Q: The target is a bacterial protein N-acetyltransferase of the RimJ/RimL family, with this sequence: MGDLLTREQSDASVARFQAEFDRRGYGWWAVEVEATGEFVGFAGLDEVDEYMPFTGVEIGWRLARSAWGQGYATEAALTVLAHGFDTLELPEILAVTTATNLRSQAVMRRIGMTRDPAEDFDDPTEPEGPLRPNVLYRVARSTRI

The starting design is a 74-residue minibinder: MPRVRLIPIDRETFDNMVRMPRRDLRRLRRLRRRDDDDDEEEEEEEEEEAAGLLEFIESFLRLFRGLRPIFGSD

Co-folded model of the target and the binder:
Amino acid sequence: MGDLLTREQSDASVARFQAEFDRRGYGWWAVEVEATGEFVGFAGLDEVDEYMPFTGVEIGWRLARSAWGQGYATEAALTVLAHGFDTLELPEILAVTTATNLRSQAVMRRIGMTRDPAEDFDDPTEPEGPLRPNVLYRVARSTRI
Amino acid sequence: MPRVRLIPIDRETFDNMVRMPRRDLRRLRRLRRRDDDDDEEEEEEEEEEAAGLLEFIESFLRLFRGLRPIFGSD
């Protein structure tokens, strides 16, 4: 699977990424370890999908497993929240994950987000199974840590 | 004392990402929904991580607006 994209495809993808970021004022960033310069994943803001039972802007992250256990997701997520609240002046930011994803939920709590169990929901695109129950976390600009 | 930084995804950053070993790139795509048992042997992922990351980046860029961000165990 060496190279998956041609230069032309790569240029178009990057341009689309940047244009979407410019259009909305938010999007995704690459996450780098400062000490080594190593790329380890993504973090950012995105619009909640239309099929969800709520609306708003959600925060997300995904790091390579080799980078887990270092606090990197927490640090990246705090930086993203600061951008959303301070630069974009969003009133609130959401996070969504499966009920079984305890690691991500722990990060959500560490960055000051809270969950109301009354807002637990099933992901309508997921078949019956352990990935269908989801939870919703929120943090308001006025109550961020 | 941040130990990570957020870098815009520009041409240089993207080129660096796609030059990573195939094993490193495969991991980011695969693991977000693989909650195997507590002792699952993810050690054999070295070769798979590179391809997973590159495929994740490509899939993310192609389906950017439609792709649900996945807060995996990553």

Where do the two meet?

A: The binder's first strand forms backbone hydrogen bonds with target Ala30, Glu32 and Glu34, while its Val4 and Leu6 rest against target Val31 and Ala76. Binder Ile9 and two helices cover a largely aromatic patch made of target Phe17, Trp28, Trp29, Phe39 and Phe42. Structures and binding effects alike are computed by a model, not measured. Each design is compared with the incumbent, the best so far.

Q: What happens with glycine in place of binder Phe71?

A: The change is predicted to be harmless. Neither residue at this loop position holds a steady contact with the target, so the ring probably contributes little in this pose. The starting design remains the incumbent.

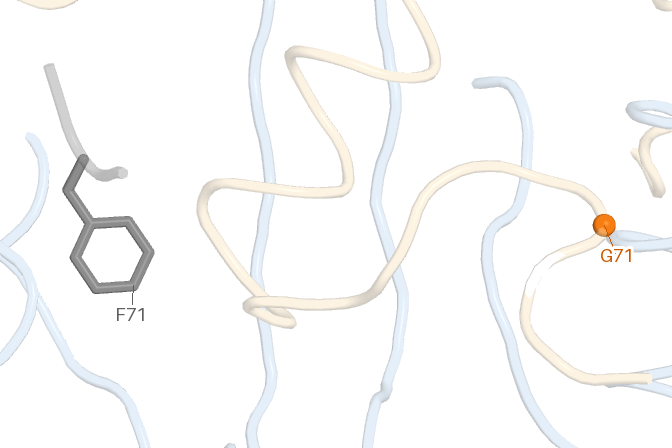
Glycine in place of Phe71, with the old binder overlaid on the new pose, the old side chain gray, the new residue orange, and no target residue (blue in these close-ups) near enough to draw. Each close-up shows one of several predicted models, with close polar atoms joined by dashes; the description keeps to bonds found in a majority of the models.

Q: And tyrosine in place of Phe14, in the binder's first helix?

A: It is predicted to be tolerated, without gain. Phenylalanine lies against target Leu5, Ser10 and Val14. Tyrosine keeps the latter two as the pose shifts, and its hydroxyl finds no hydrogen-bond partner on the target. The incumbent stays.

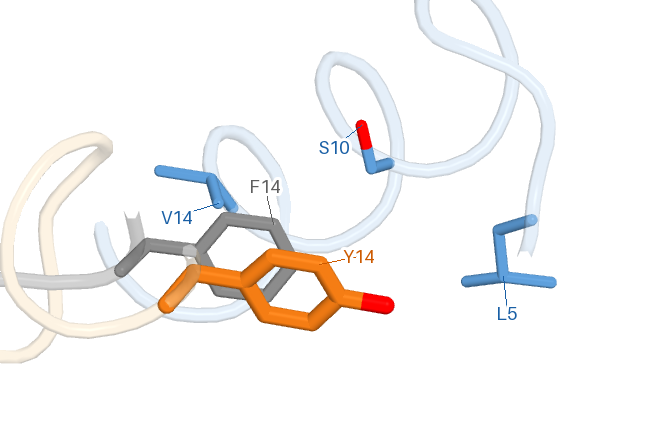
Tyrosine in place of Phe14, beside target Leu5, Ser10 and Val14.

Q: What about tyrosine in place of binder Phe71?

A: In silico it draws level with the incumbent and is not kept. The pose moves, but tyrosine also makes no lasting target contact, which fits the indifference to glycine here.

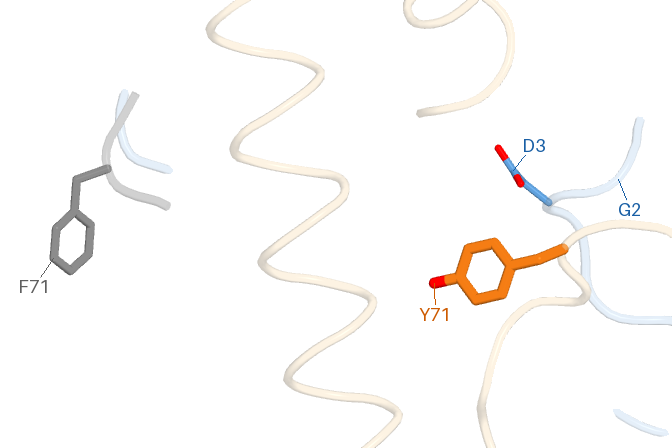
Tyrosine in place of Phe71, near target Gly2 and Asp3, with the old binder overlaid on the new pose.

Q: How does glutamine in place of Met20, in the binder's first helix, fare?

A: It is predicted to be helpful, and this design becomes the incumbent. Neither side chain steadily touches the target. Elsewhere, binder Phe56 gains contact with target Phe39 and binder Phe14 loses target Leu5. The effect may be indirect, since the contacts do not clearly explain it.

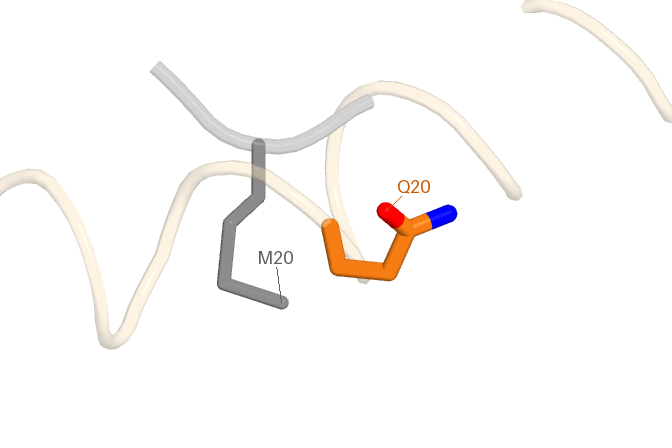
Glutamine in place of Met20, with the old binder overlaid on the new pose and no target residue near enough to draw.

Q: With Gln20 carried forward, what does aspartate in place of binder Glu58 do?

A: The change is predicted to be harmless, and the incumbent stands. From the second helix, glutamate touches target Asp3, Leu4 and Leu5 and hydrogen-bonds to the backbone of both leucines. The shorter aspartate retains both leucine contacts and the bond to Leu5, which apparently suffices.

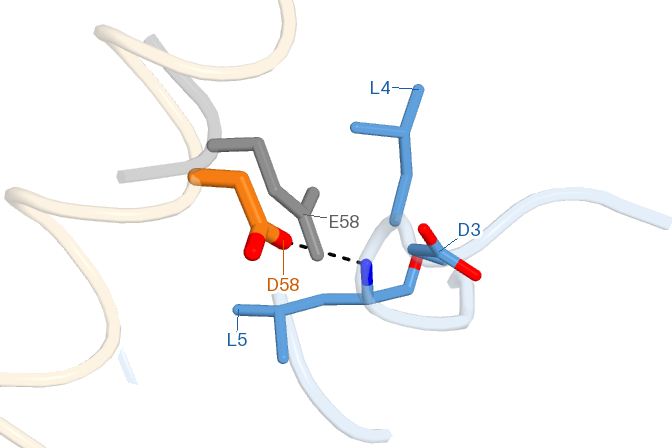
Aspartate in place of Glu58, beside target Asp3, Leu4 and Leu5.

Q: And glycine in place of Ile7, in the binder's first strand?

A: That underperforms in silico and is dropped. The backbone hydrogen bond to target Ala30 survives, but the packing against target Glu32 disappears and the pose shifts. Isoleucine favors strand geometry while glycine is very flexible, so both packing and strand stability may suffer.

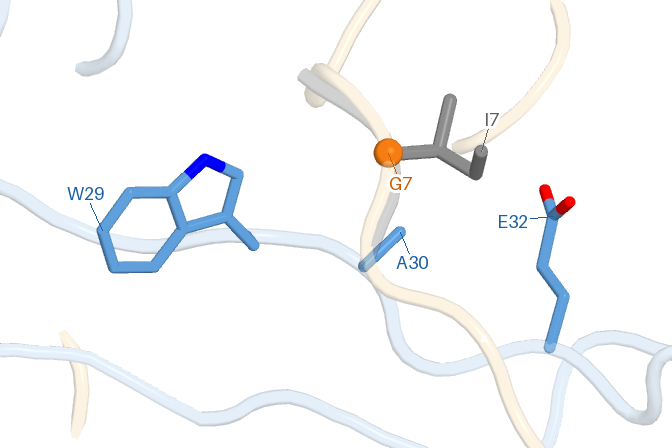
Glycine in place of Ile7, beside target Trp29, Ala30 and Glu32.

Q: What about isoleucine in place of Val4, in the same strand?

A: It is predicted to be tolerated, though no better than the incumbent. Both β-branched residues nestle against target Val31, Glu32, Tyr72, Glu75 and Ala76, with a backbone hydrogen bond to Glu75. The extra carbon seems to fit without adding anything.

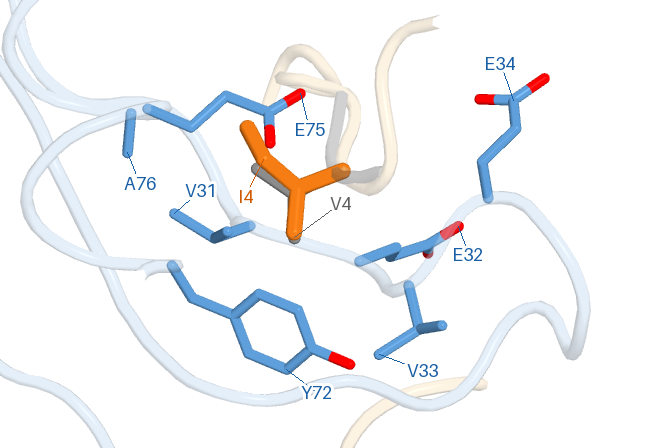
Isoleucine in place of Val4, among target residues including Val31, Glu32, Tyr72, Glu75 and Ala76.

Q: How does phenylalanine in place of binder Ile70 compare?

A: It performs on a par in silico and is not adopted. Isoleucine in this loop only grazes target Arg62, whereas the ring settles against it. Aromatic rings often pair well with arginine, but this contact brings no evident benefit.

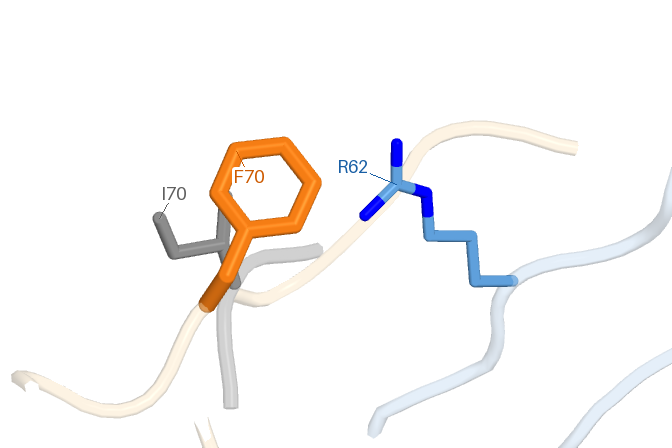
Phenylalanine in place of Ile70, beside target Arg62.

Q: And phenylalanine in place of Asp74, the binder's C-terminal residue?

A: The change is predicted to be harmless, leaving the incumbent in place. Both residues lean on target Trp68, so in this pose the contact seems indifferent to charge or aromaticity.

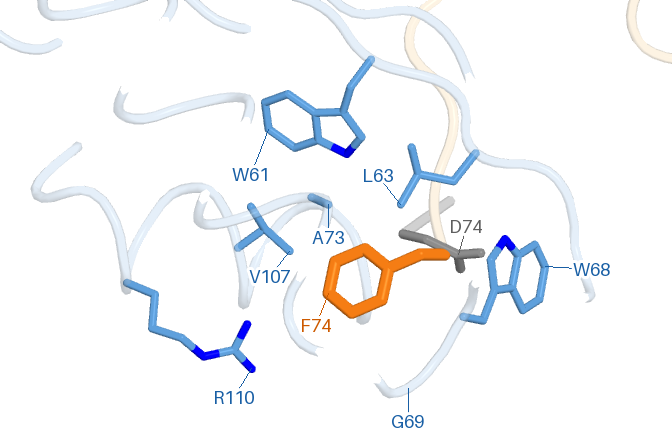
Phenylalanine in place of Asp74, near target residues including Trp61, Leu63 and Trp68.

Q: What does leucine in place of binder Ile70 do?

A: It too is predicted to be tolerated, and is not kept. Like phenylalanine, it makes fuller contact with target Arg62 than isoleucine does, again suggesting that more packing there counts for little.

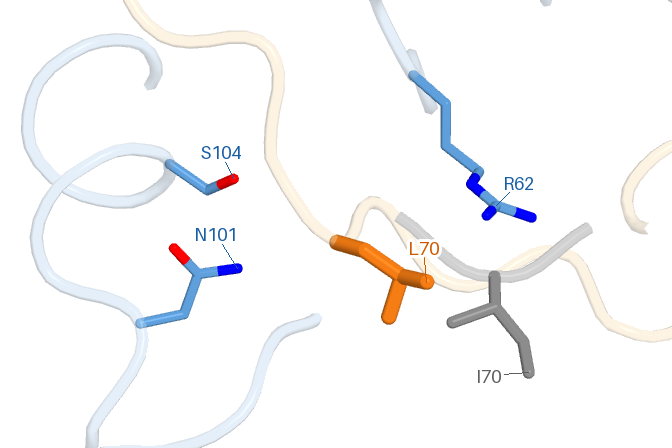
Leucine in place of Ile70, near target Arg62, Asn101 and Ser104, with the old binder overlaid on the new pose.

Q: What about alanine in place of Leu61, in the binder's second helix?

A: It matches the incumbent in silico, without replacing it. Leucine touches target Leu5, Ser13 and Phe17, and alanine keeps none of these steadily. Those contacts appear dispensable, at least when the replacement suits a helix.

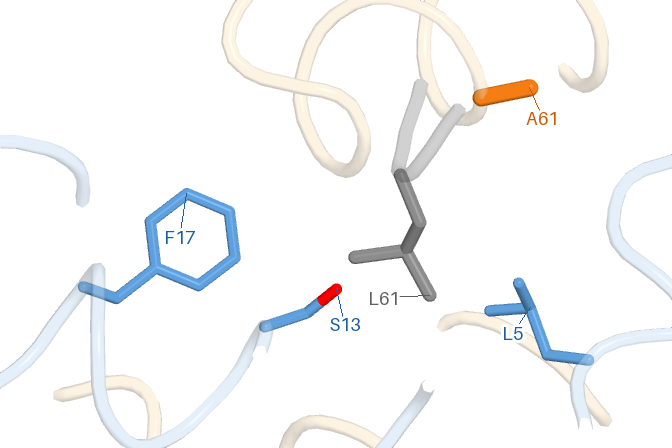
Alanine in place of Leu61, beside target Leu5, Ser13 and Phe17.

Q: And leucine in place of its neighbor, binder Phe60?

A: This is predicted to be highly advantageous, and the design becomes the incumbent. Phenylalanine sits against target Phe17, Trp28 and Phe42, while leucine lies against Phe39 and Phe42 in a shifted pose. Binder Phe14 also gains target Leu5, Ser13 and Phe17, although binder Ile9 loses Ala30 and Phe42. The smaller, still hydrophobic side chain may let the helices seat better on the aromatic patch.

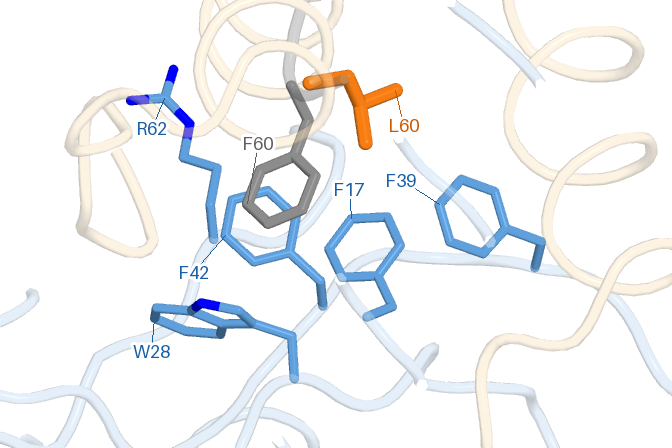
Leucine in place of Phe60, among target Phe17, Trp28, Phe39, Phe42 and Arg62.

Q: With Gln20 and Leu60 carried forward, what does isoleucine in place of binder Phe56 do?

A: It underperforms badly in silico and is discarded. From the second helix, the ring spans target Phe39, Gly41, Arg62, Leu63 and Ala64. Isoleucine reaches Phe42 but gives up Phe39 and Gly41, and binder Phe14 loses target Ser13 and Phe17. A broad, flat ring probably fits over the glycine better than a branched chain can.

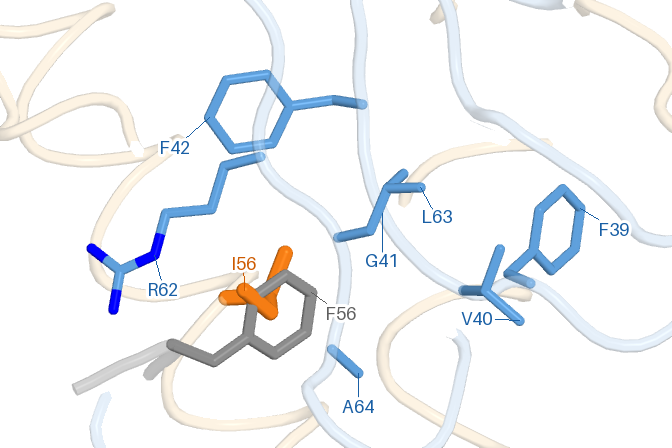
Isoleucine in place of Phe56, among target residues including Phe39, Gly41, Phe42 and Arg62.

Q: How about alanine in place of Ile9, in the loop after the binder's first strand?

A: That is predicted to be very damaging, so the incumbent holds. Isoleucine tucks against target Phe17, Trp28 and Trp29. With alanine the binder cannot be placed reliably, so its new contacts are uncertain. A methyl group is plausibly too small to anchor it among those rings.

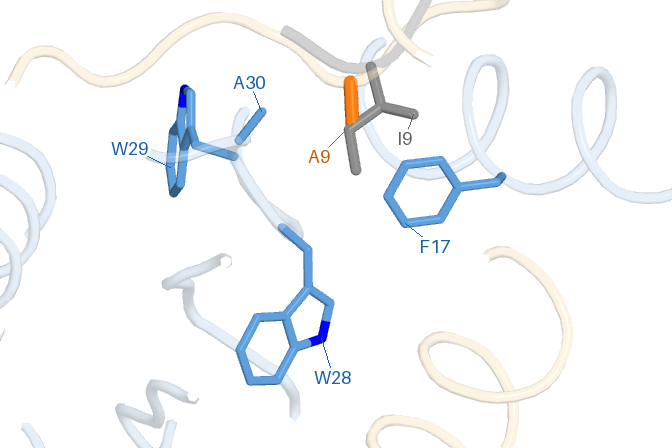
Alanine in place of Ile9, near target Phe17, Trp28, Trp29 and Ala30.

Q: And arginine in place of Pro8, in the same loop?

A: The change is predicted to be strongly harmful and is rejected. Proline just brushes target Trp29, while arginine presses on Phe21 and Trp29 and forms a salt bridge with Asp22. However, binder Ile9 loses target Phe17, and binder Phe14 loses Leu5 and Ser13. Proline's rigid backbone may matter more than the added contacts.

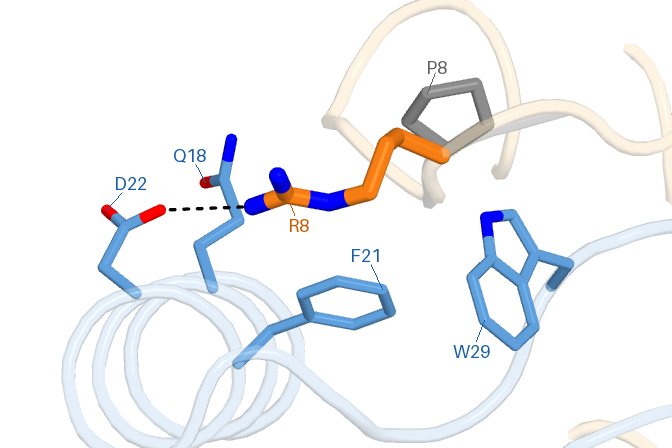
Arginine in place of Pro8, beside target Gln18, Phe21, Asp22 and Trp29.

Q: What about leucine in place of binder Pro8?

A: It also underperforms by a wide margin in silico and is not kept. Leucine reaches target Phe21 and Trp29, but the binder loses contacts with target Met1 and a salt bridge to Arg62. With charged and hydrophobic replacements both faring poorly, loop shape is the likelier explanation.

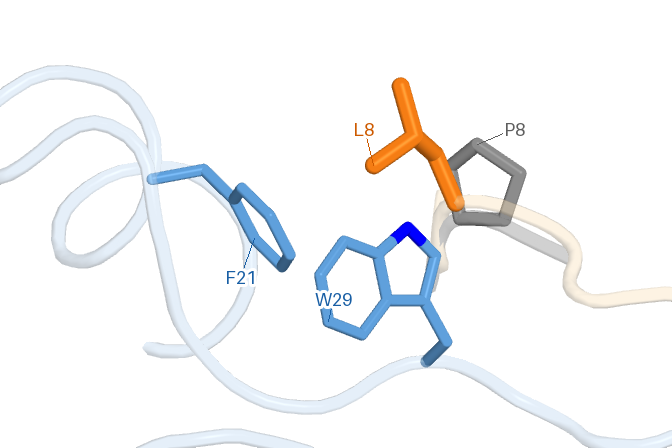
Leucine in place of Pro8, beside target Phe21 and Trp29.

Q: And proline in place of binder Leu61?

A: It is predicted to be very damaging, and the incumbent stays. Leucine now rests on target Met1 and Leu4, whereas proline touches Arg16. The pose shifts, and binder Glu55 loses its salt bridge to target Arg62. Alanine is tolerated here, albeit in an earlier pose, so the likely cause is proline disrupting the helix, as it lacks a backbone NH.

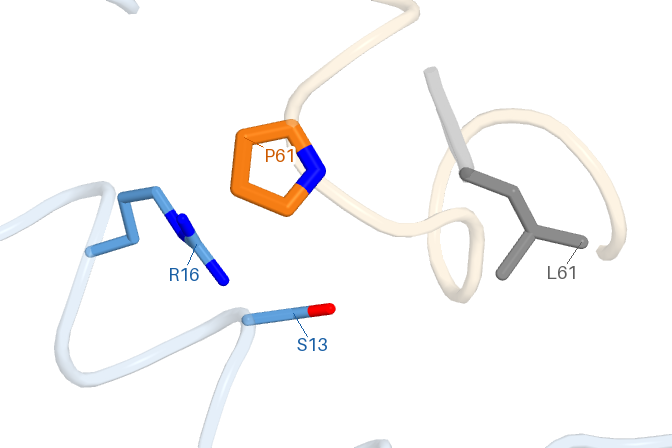
Proline in place of Leu61, near target Ser13 and Arg16, with the old binder overlaid on the new pose.

Q: Which design is best overall?

A: The one with glutamine in place of Met20 and leucine in place of Phe60. It far outperforms the start in silico, with a confidently predicted interface: MPRVRLIPIDRETFDNMVRQPRRDLRRLRRLRRRDDDDDEEEEEEEEEEAAGLLEFIESLLRLFRGLRPIFGSD

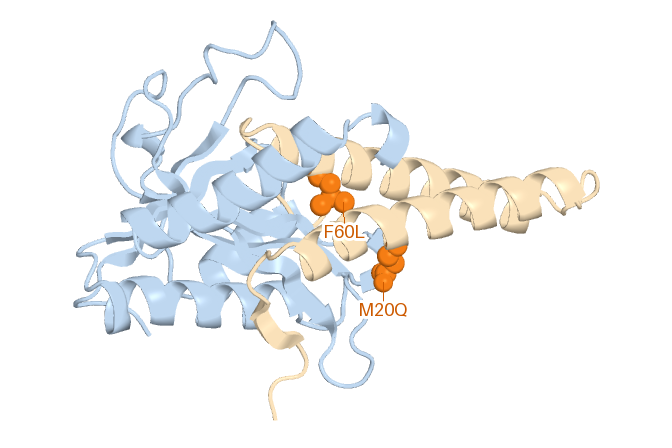
The final complex, with the target pale blue, the binder pale orange and the side chains that differ from the start as orange spheres.

Q: What does this target want from a binder?

A: The predictions favor a strand paired along target Ala30 to Glu34, with valine or isoleucine at binder position 4 and isoleucine over glycine at 7. Next come Pro8 and a substantial hydrophobic side chain at 9, facing target Phe17, Trp28 and Trp29. In the helices they favor an aromatic ring at 56, leucine over phenylalanine at 60, and glutamine at 20, which in the final pose hydrogen-bonds to the backbone of target Phe39.

Binder positions 14, 58, 70, 71 and 74 tolerate the changes tried, but only the earlier pose is sampled. In the final one, binder Phe71 lies against target Trp28 and Phe42, and binder Asp74 forms a salt bridge with target Arg103, so that freedom may not carry over. The predictions argue against shrinking Ile7 or Ile9, putting isoleucine at 56, placing proline in the helix at 61, or trading Pro8 for extra contacts.